Student: What is the target, and where is its site?

Tutor: It is a HIT domain-containing protein from Pseudomonas, possibly just one domain. The site is a largely hydrophobic surface of strands, helices and loops.

Student: Here is the target sequence: MFALDSRLQQDTLPVGDFPLCRLVLMNDAQYPWFILVPRRDEISELFQLDTDDQQQLWQETTALAEMLKDTFGADKMNVATLGNMVSQLHMHVIVRRCGFHADSDTHSTHIRTV

The starting binder is this antibody Fv: VH: EVQLVESGGGLVQPGGSLRLSCAASGYSNGLFAINWVRQAPGKGLEWVGDILMLFGITNYNQNFKDRFTISRDKSKNTAYLQMNSLRAEDTAVYYCARSGIGGKHFNVLDYWGQGTLVTVSS VL: DIQMTQSPSSLSASVGDRVTITCRASESVYQYGRIFLNWFQQKPGKAPKLLIYSASTLQSGVPSRFSGSGSGTDFTLTISSLQPEDFATYYCHQNRGTPQAFGQGTKVEIK

In silico complex, binder last:
């Protein structure tokens, strides 16, 4: 029985379900930050998904990334899975629109918070 | 400014079908849901379902799931409510309402159209 | 499904009166660090208008005489000094669960 990790529940807003993944949005993030969570029990690693689910996860991840890049006019889409704080397998799909300060940034790489 | 305009209401016989449209303007990125809410004459508000405009993901009140289908045309920023096998009890004003998928107004019905009347009668 | 029960179903009041409307959810509407309880005003022939979201946060442009309170399953809308334009039907609404649900409404009438 699939259940979203309690820390993901606390930190995100529900958006909806793709065929495999639950889509959630990071609450109060400085930039659009989506997370896909495969609706499979006791999965913490990519290799624990069967081959069809791995392919489906990738299809949903790349489709989401493309839709978000187009929608936000993003400079970059960051896609990653990181399990440092939450062991449940989840894919981060993050819109990056760098706040470029060309007039101030020849010697620094600071990013504007908005 | 955000505007929602419903259309497609009218008189239909029991057993008939009707498609309602909700055209959204003033909000271009698709990161919102269009909700359908109906109100029978003299009665309260009943949520029918919604669709996330960018993703096409739908949610339904189970009372309507077998007869009603929500869809959208992303290029026209328009949601549709397809109603089949209509009954007299489906007579109502049908509203569309917007909700956001993030921020402080997450899932809050903050903008409403003016409604379109559907009358199901012999 | 989360059922919403509103009380009273109607009331009569005079301009200047303090009006209180209650709403009870069949289960908690708290999730994701938020309270998914909202209040709407509807005048005859018009669409509902959002007054309060997240139980107690006043929507932009809504007069400060409106306030909301409550937690868990029990919520209250208060109009501190009723004005002529406040005669309407008021609905509570939960947006935590699917289906979303409204209370049956409270009609506020001039006495």
């Amino acid at each position: 029985m699939f259940a979203l990790d309690s820390r993901l529940q606390q930190d995100t807003l529900p958006v909806g379900d793709f065929p495999l993944c639950r889509l959630v949005l990071m609450n109060d993030a400085q930039y659009p930050w989506f997370i896909l969570v495969p609706r499979r029990d006791e999965i913490s690693e990519l290799f624990q998904l069967d081959t069809d689910d791995q392919q489906q996860l990738w299809q949903e991840t790349t489709a989401l990334a493309e839709m978000l890049k187009d929608t936000f006019g993003a400079d970059k889409m960051n896609v990653a899975t990181l399990g440092n704080m939450v062991s449940q397998l989840h894919m981060h799909v993050i819109v990056r629109r760098c706040g470029f300060h060309a007039d101030s940034d020849t010697h620094s790489t600071h990013i504007r918070t908005v | 400014e955000v505007q929602l305009v419903e259309s497609g209401g009218g008189l239909v016989q029991p057993g008939g079908s009707l498609r309602l449209s909700c055209a959204a303007s003033g909000y271009s990125n698709g990161l919102f849901a269009i909700n359908w809410v109906r109100q029978a004459p003299g009665k309260g508000l009943e949520w029918v379902g919604d669709i996330l405009m960018l993703f096409g993901i739908t949610n339904y009140n189970q009372n309507f799931k077998d007869r009603f289908t929500i869809s959208r045309d992303k290029s026209k920023n328009t949601a549709y409510l397809q109603m089949n096998s209509l009954r007299a009890e489906d007579t109502a004003v049908y509203y569309c309402a917007r909700s956001g998928i993030g921020g402080k107004h997450f899932n809050v019905l903050d903008y409403w159209g003016q409604g379109t009347l559907v009358t199901v009668s012999s | 499904d989360i059922q919403m029960t509103q009380s009273p179903s109607s009331l009569s009041a005079s301009v200047g009166d303090r009006v209180t409307i209650t709403c009870r959810a069949s289960e908690s509407v708290y999730q994701y660090g938020r309270i998914f309880l909202n209040w709407f005003q509807q005048k005859p022939g018009k669409a509902p208008k959002l007054l309060i979201y997240s139980a107690s946060t006043l929507q932009s442009g809504v007069p400060s005489r409106f306030s909301g309170s409550g937690s868990g399953t029990d919520f209250t809308l208060t109009i501190s000094s009723l004005q002529p334009e406040d005669f309407a039907t008021y609905y509570c609404h939960q947006n935590r669960g699917t289906p979303q649900a409204f209370g049956q409404g409270t009609k506020v009438e001039i006495k």

Tutor: HC and LC mark its heavy and light chains, each numbered sequentially. Every structure and every gain, loss or tie here is a computed estimate, not a measurement. Each trial is compared with the parent, the best design so far.

Student: How does glutamine in place of HC Ile57 rate for affinity?

Tutor: Negative, most likely. Ile57 rests against target Gly16 and Asp17, while the variant has no reliable pose. A polar amide may replace that compact hydrocarbon poorly.

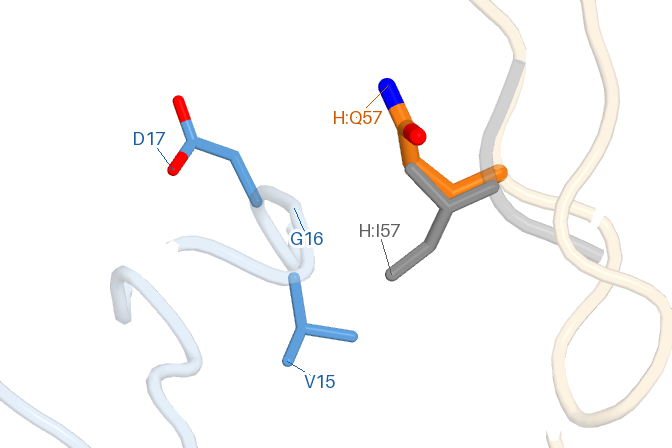
Glutamine in place of HC Ile57, overlaid on the parent's pose near target Val15, Gly16 and Asp17, with the old side chain gray, the new orange and the target blue. These views use one predicted model apiece and draw its polar contacts as dashes; the text counts only contacts that most of the models share.

Student: Does binding rise with serine in place of HC Asn29 and histidine in place of LC Arg34?

Tutor: No, it is predicted to fall. Asn29 grazes target Thr71 and Arg34 lies against target Leu13, but the variant's placement is uncertain. Histidine may lack arginine's reach, though either mutation could be responsible.

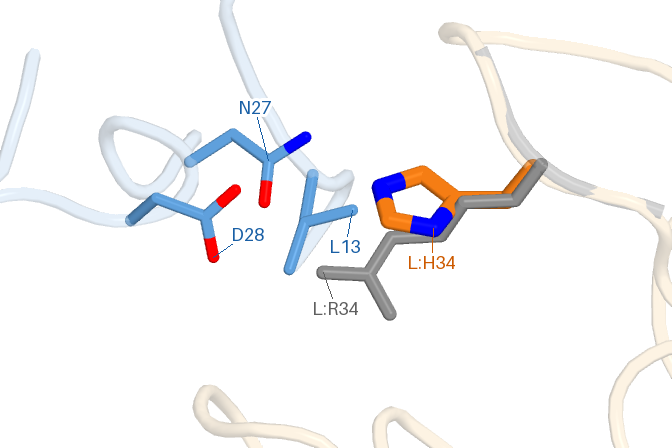
Histidine in place of LC Arg34, overlaid on the parent's pose near target Leu13, Asn27 and Asp28.

Student: Could proline in place of LC Gln31, with glycine in place of LC Tyr32, cost some grip?

Tutor: Yes, the modelled grip loosens. Gln31 brushes target Gln9, and Tyr32 covers Gln9 and Pro14. No dependable pose remains. Glycine removes a ring and proline constrains the backbone, and their effects cannot be separated.

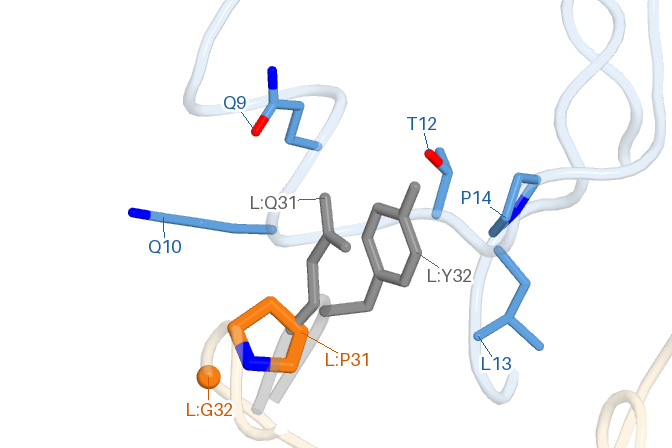
Proline and glycine in place of LC Gln31 and Tyr32, overlaid on the parent's pose near target Gln9 and Pro14.

Student: Is alanine in place of HC Leu31 better, worse or a tie?

Tutor: Worse, by prediction. Leu31 leans on target Phe72, and the variant cannot be placed with confidence. A methyl group is probably too short to reach that aromatic ring.

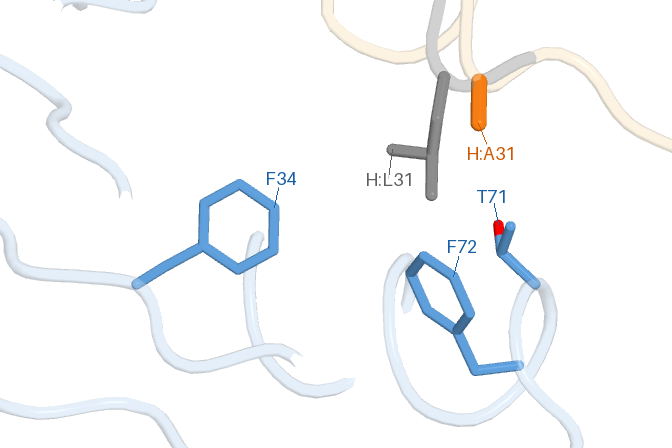
Alanine in place of HC Leu31, near target Phe34, Thr71 and Phe72.

Student: How do you rate leucine in place of HC Phe55, with phenylalanine in place of LC Tyr32?

Tutor: Negative, most likely, with no settled pose. Phe55 nestles among target Val15, Leu23, Phe34, Leu64, Met67 and Leu68, a pocket leucine may underfill. But Tyr32, beside target Gln9 and Pro14, also loses its hydroxyl, so the cause is unresolved.

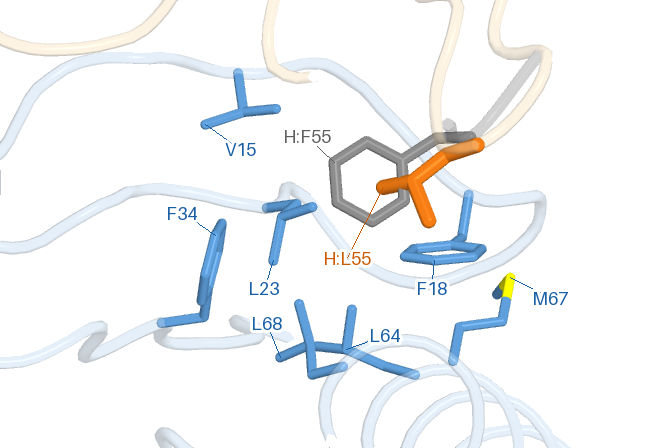
Leucine in place of HC Phe55, among target Val15, Leu23, Phe34, Leu64, Met67 and Leu68.

Student: Does binding rise after aspartate in place of HC Phe106 and glutamate in place of LC Gln31?

Tutor: No, computed binding falls. The parent sets Phe106 against target Leu13 and Pro14, with Gln31 just reaching target Gln9. The variant's pose is unreliable. Nonpolar neighbours would offer aspartate little compensation for shedding water, though this pair alone cannot establish that.

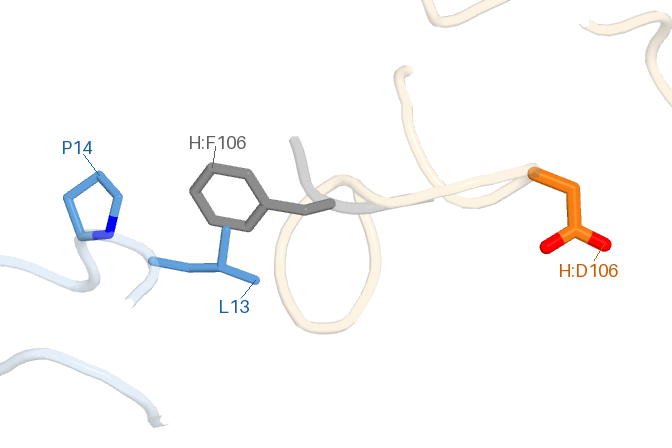
Aspartate in place of HC Phe106, overlaid on the parent's pose near target Leu13 and Pro14.

Student: Could glutamate in place of LC Gln31, alone, cost some grip?

Tutor: No, the predicted grip tightens greatly, and this becomes the parent. Like glutamine, glutamate only skims target Gln9, so its own contact does not explain the gain. Elsewhere, HC Ile101 now meets target Val15 and LC Tyr32 meets target Leu4. The result also points to Asp106 as the previous trial's liability.

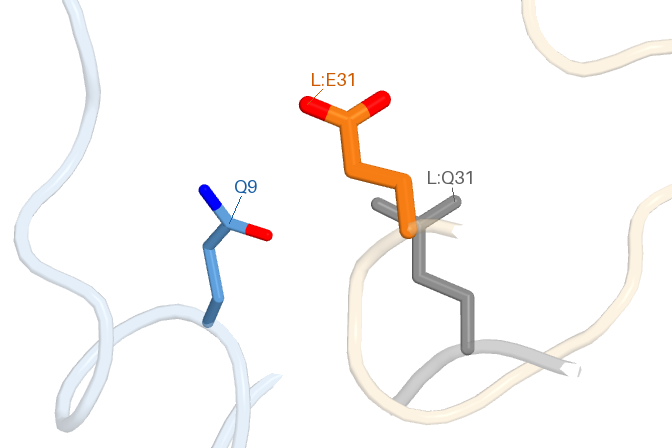
Glutamate in place of LC Gln31, beside target Gln9.

Student: Which tag fits isoleucine in place of HC Leu54: better, worse or tie?

Tutor: Worse, as modelled. Both side chains touch target Thr71, but HC Phe55 loses target Phe18 and HC Ile57 loses target Gly16. Branching closer to the backbone may nudge the loop.

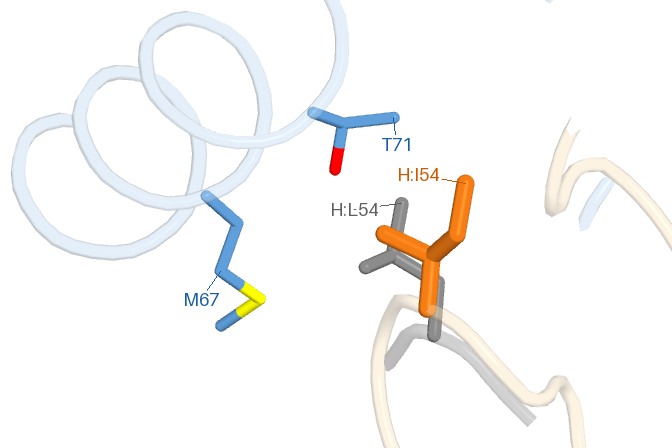
Isoleucine in place of HC Leu54, near target Met67 and Thr71.

Student: What is the rating for valine in place of HC Leu52, with histidine in place of HC Phe106?

Tutor: Strongly negative, most likely. Leu52 contacts target Val15, and Phe106 contacts target Leu13 and Pro14, whereas the variant finds no convincing pose. Valine may fall short of its partner, but neither mutation is tested alone.

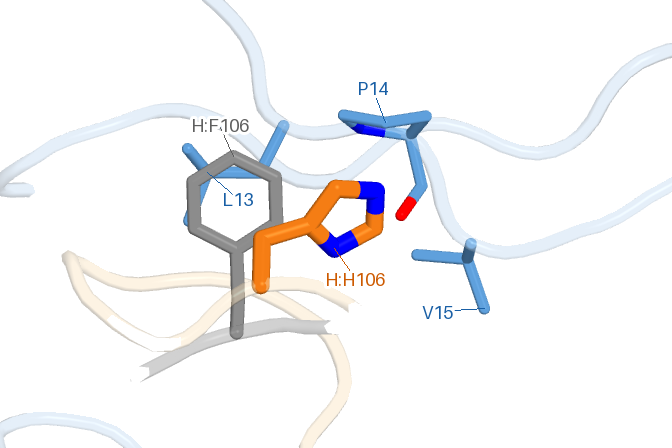
Histidine in place of HC Phe106, overlaid on the parent's pose near target Leu13, Pro14 and Val15.

Student: Does binding rise with tyrosine in place of HC Phe55?

Tutor: No, it is predicted to fall sharply, leaving no trustworthy pose. Phe55 is surrounded by target Val15, Phe18, Leu23, Phe34, Leu64 and Met67. The only addition is a hydroxyl, which probably finds neither room nor a hydrogen-bond partner there.

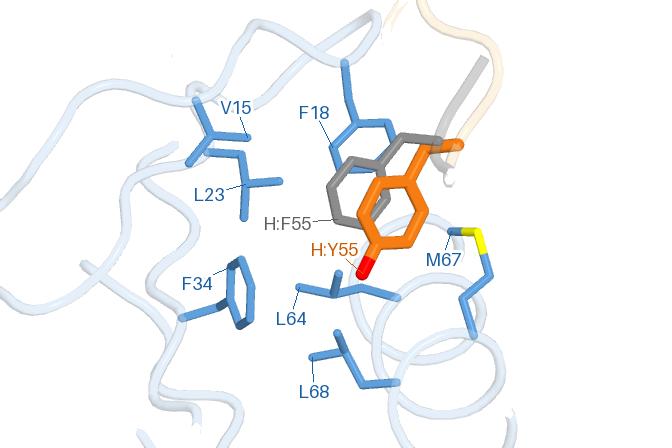
Tyrosine in place of HC Phe55, overlaid on the parent's pose among target Val15, Phe18, Leu23, Phe34, Leu64 and Met67.

Student: Could proline in place of HC Gly30, with histidine in place of HC Phe106, cost some grip?

Tutor: No, the computed grip tightens, and both pass into the new parent. Gly30 has no steady contact, while proline sits against target Thr71 and Phe72 and may stiffen its loop. Histidine keeps target Leu13 and Pro14 and adds a hydrogen bond to Pro14's backbone. HC Leu31 also gains target Phe34, while HC Ile57 loses target Gly16.

The credit cannot be divided. Still, His106 is tolerated here, which casts suspicion on Val52 in the earlier pairing.

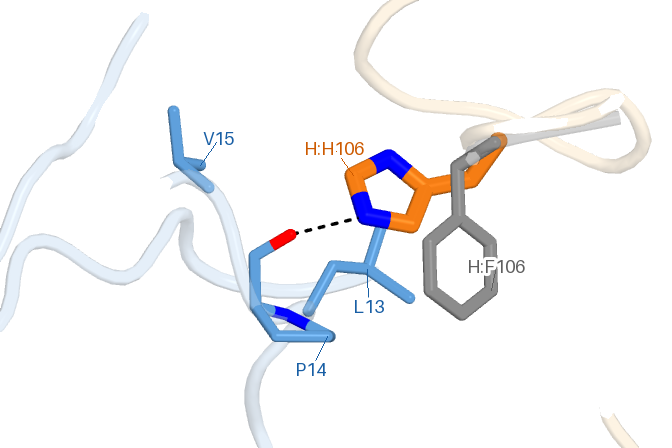
Histidine in place of HC Phe106, near target Leu13, Pro14 and Val15.

Student: Better, worse or tie for asparagine in place of LC Gly33?

Tutor: A predicted tie, so the parent stays. Glycine makes no lasting contact, and asparagine only grazes target Gln9 and Gln10, apparently too lightly to matter.

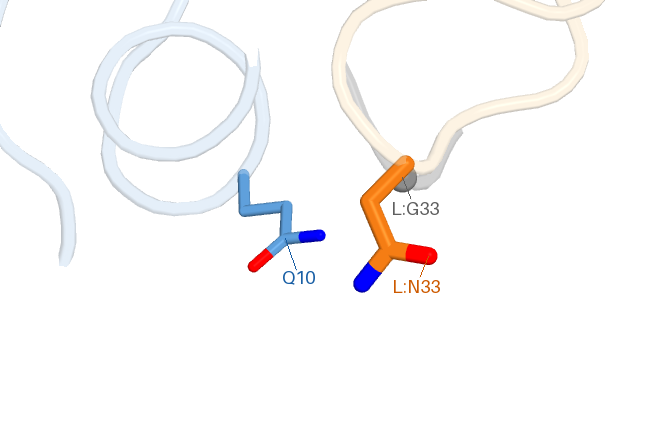
Asparagine in place of LC Gly33, near target Gln10.

Student: How does threonine in place of HC Ser28 rate?

Tutor: Null, most likely, and it is not kept. Neither residue steadily touches the target. A backbone hydrogen bond appears between LC Tyr32 and target Gln9, without evident benefit.

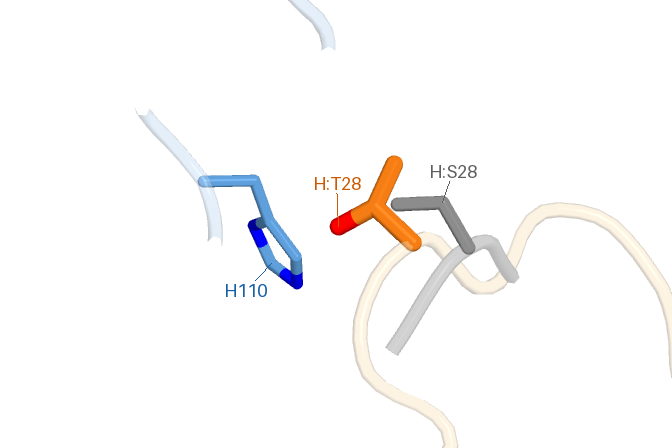
Threonine in place of HC Ser28, shown with target His110.

Student: Does binding rise with glutamate in place of HC Pro30 and tyrosine in place of HC Ile57?

Tutor: No, it is expected to fall steeply. Pro30 lies against target Thr71 and Phe72, and Ile57 against target Asp17 and Phe18. The variant has no credible pose. Losing proline's packing, crowding by tyrosine, or both could explain it.

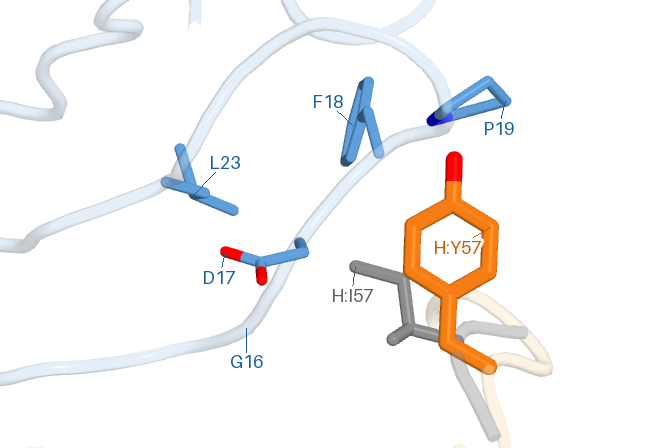
Tyrosine in place of HC Ile57, near target Gly16, Asp17 and Phe18.

Student: Which design comes out best?

Tutor: The one carrying LC Glu31, HC Pro30 and HC His106, predicted to bind far better than the start, with a confidently modelled interface: VH: EVQLVESGGGLVQPGGSLRLSCAASGYSNPLFAINWVRQAPGKGLEWVGDILMLFGITNYNQNFKDRFTISRDKSKNTAYLQMNSLRAEDTAVYYCARSGIGGKHHNVLDYWGQGTLVTVSS VL: DIQMTQSPSSLSASVGDRVTITCRASESVYEYGRIFLNWFQQKPGKAPKLLIYSASTLQSGVPSRFSGSGSGTDFTLTISSLQPEDFATYYCHQNRGTPQAFGQGTKVEIK

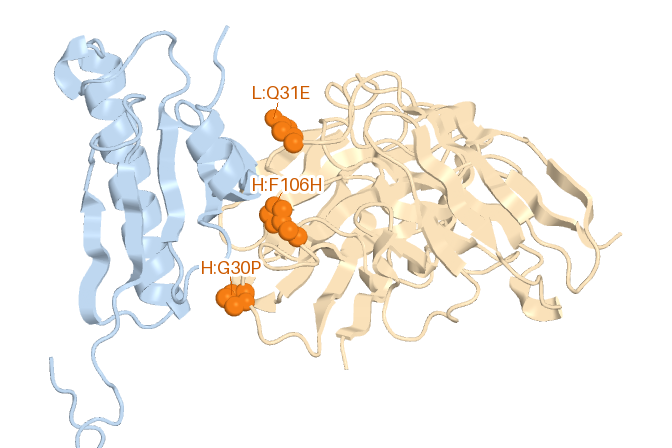
The final complex, with the target pale blue, the binder pale orange and side chains that differ from the start as orange spheres.

Student: What does this target want from a binder?

Tutor: The predictions favor phenylalanine at HC 55 in the target's hydrophobic pocket, flanked by HC Leu52 on target Val15, HC Leu54 on target Thr71 and HC Ile57 on target Asp17 and Phe18. HC Pro30 and Leu31 supply nonpolar cover for target Phe72.

Along target Leu13 and Pro14, they favor rings at HC 106 and LC 32, with HC His106 also offering a backbone hydrogen bond, in a gain shared with HC Pro30. Near target Gln9, they prefer glutamate to glutamine at LC 31.

They argue against a hydroxyl on the HC 55 ring, alanine at HC 31, isoleucine at HC 54, glutamine at HC 57 and, by inference, aspartate at HC 106.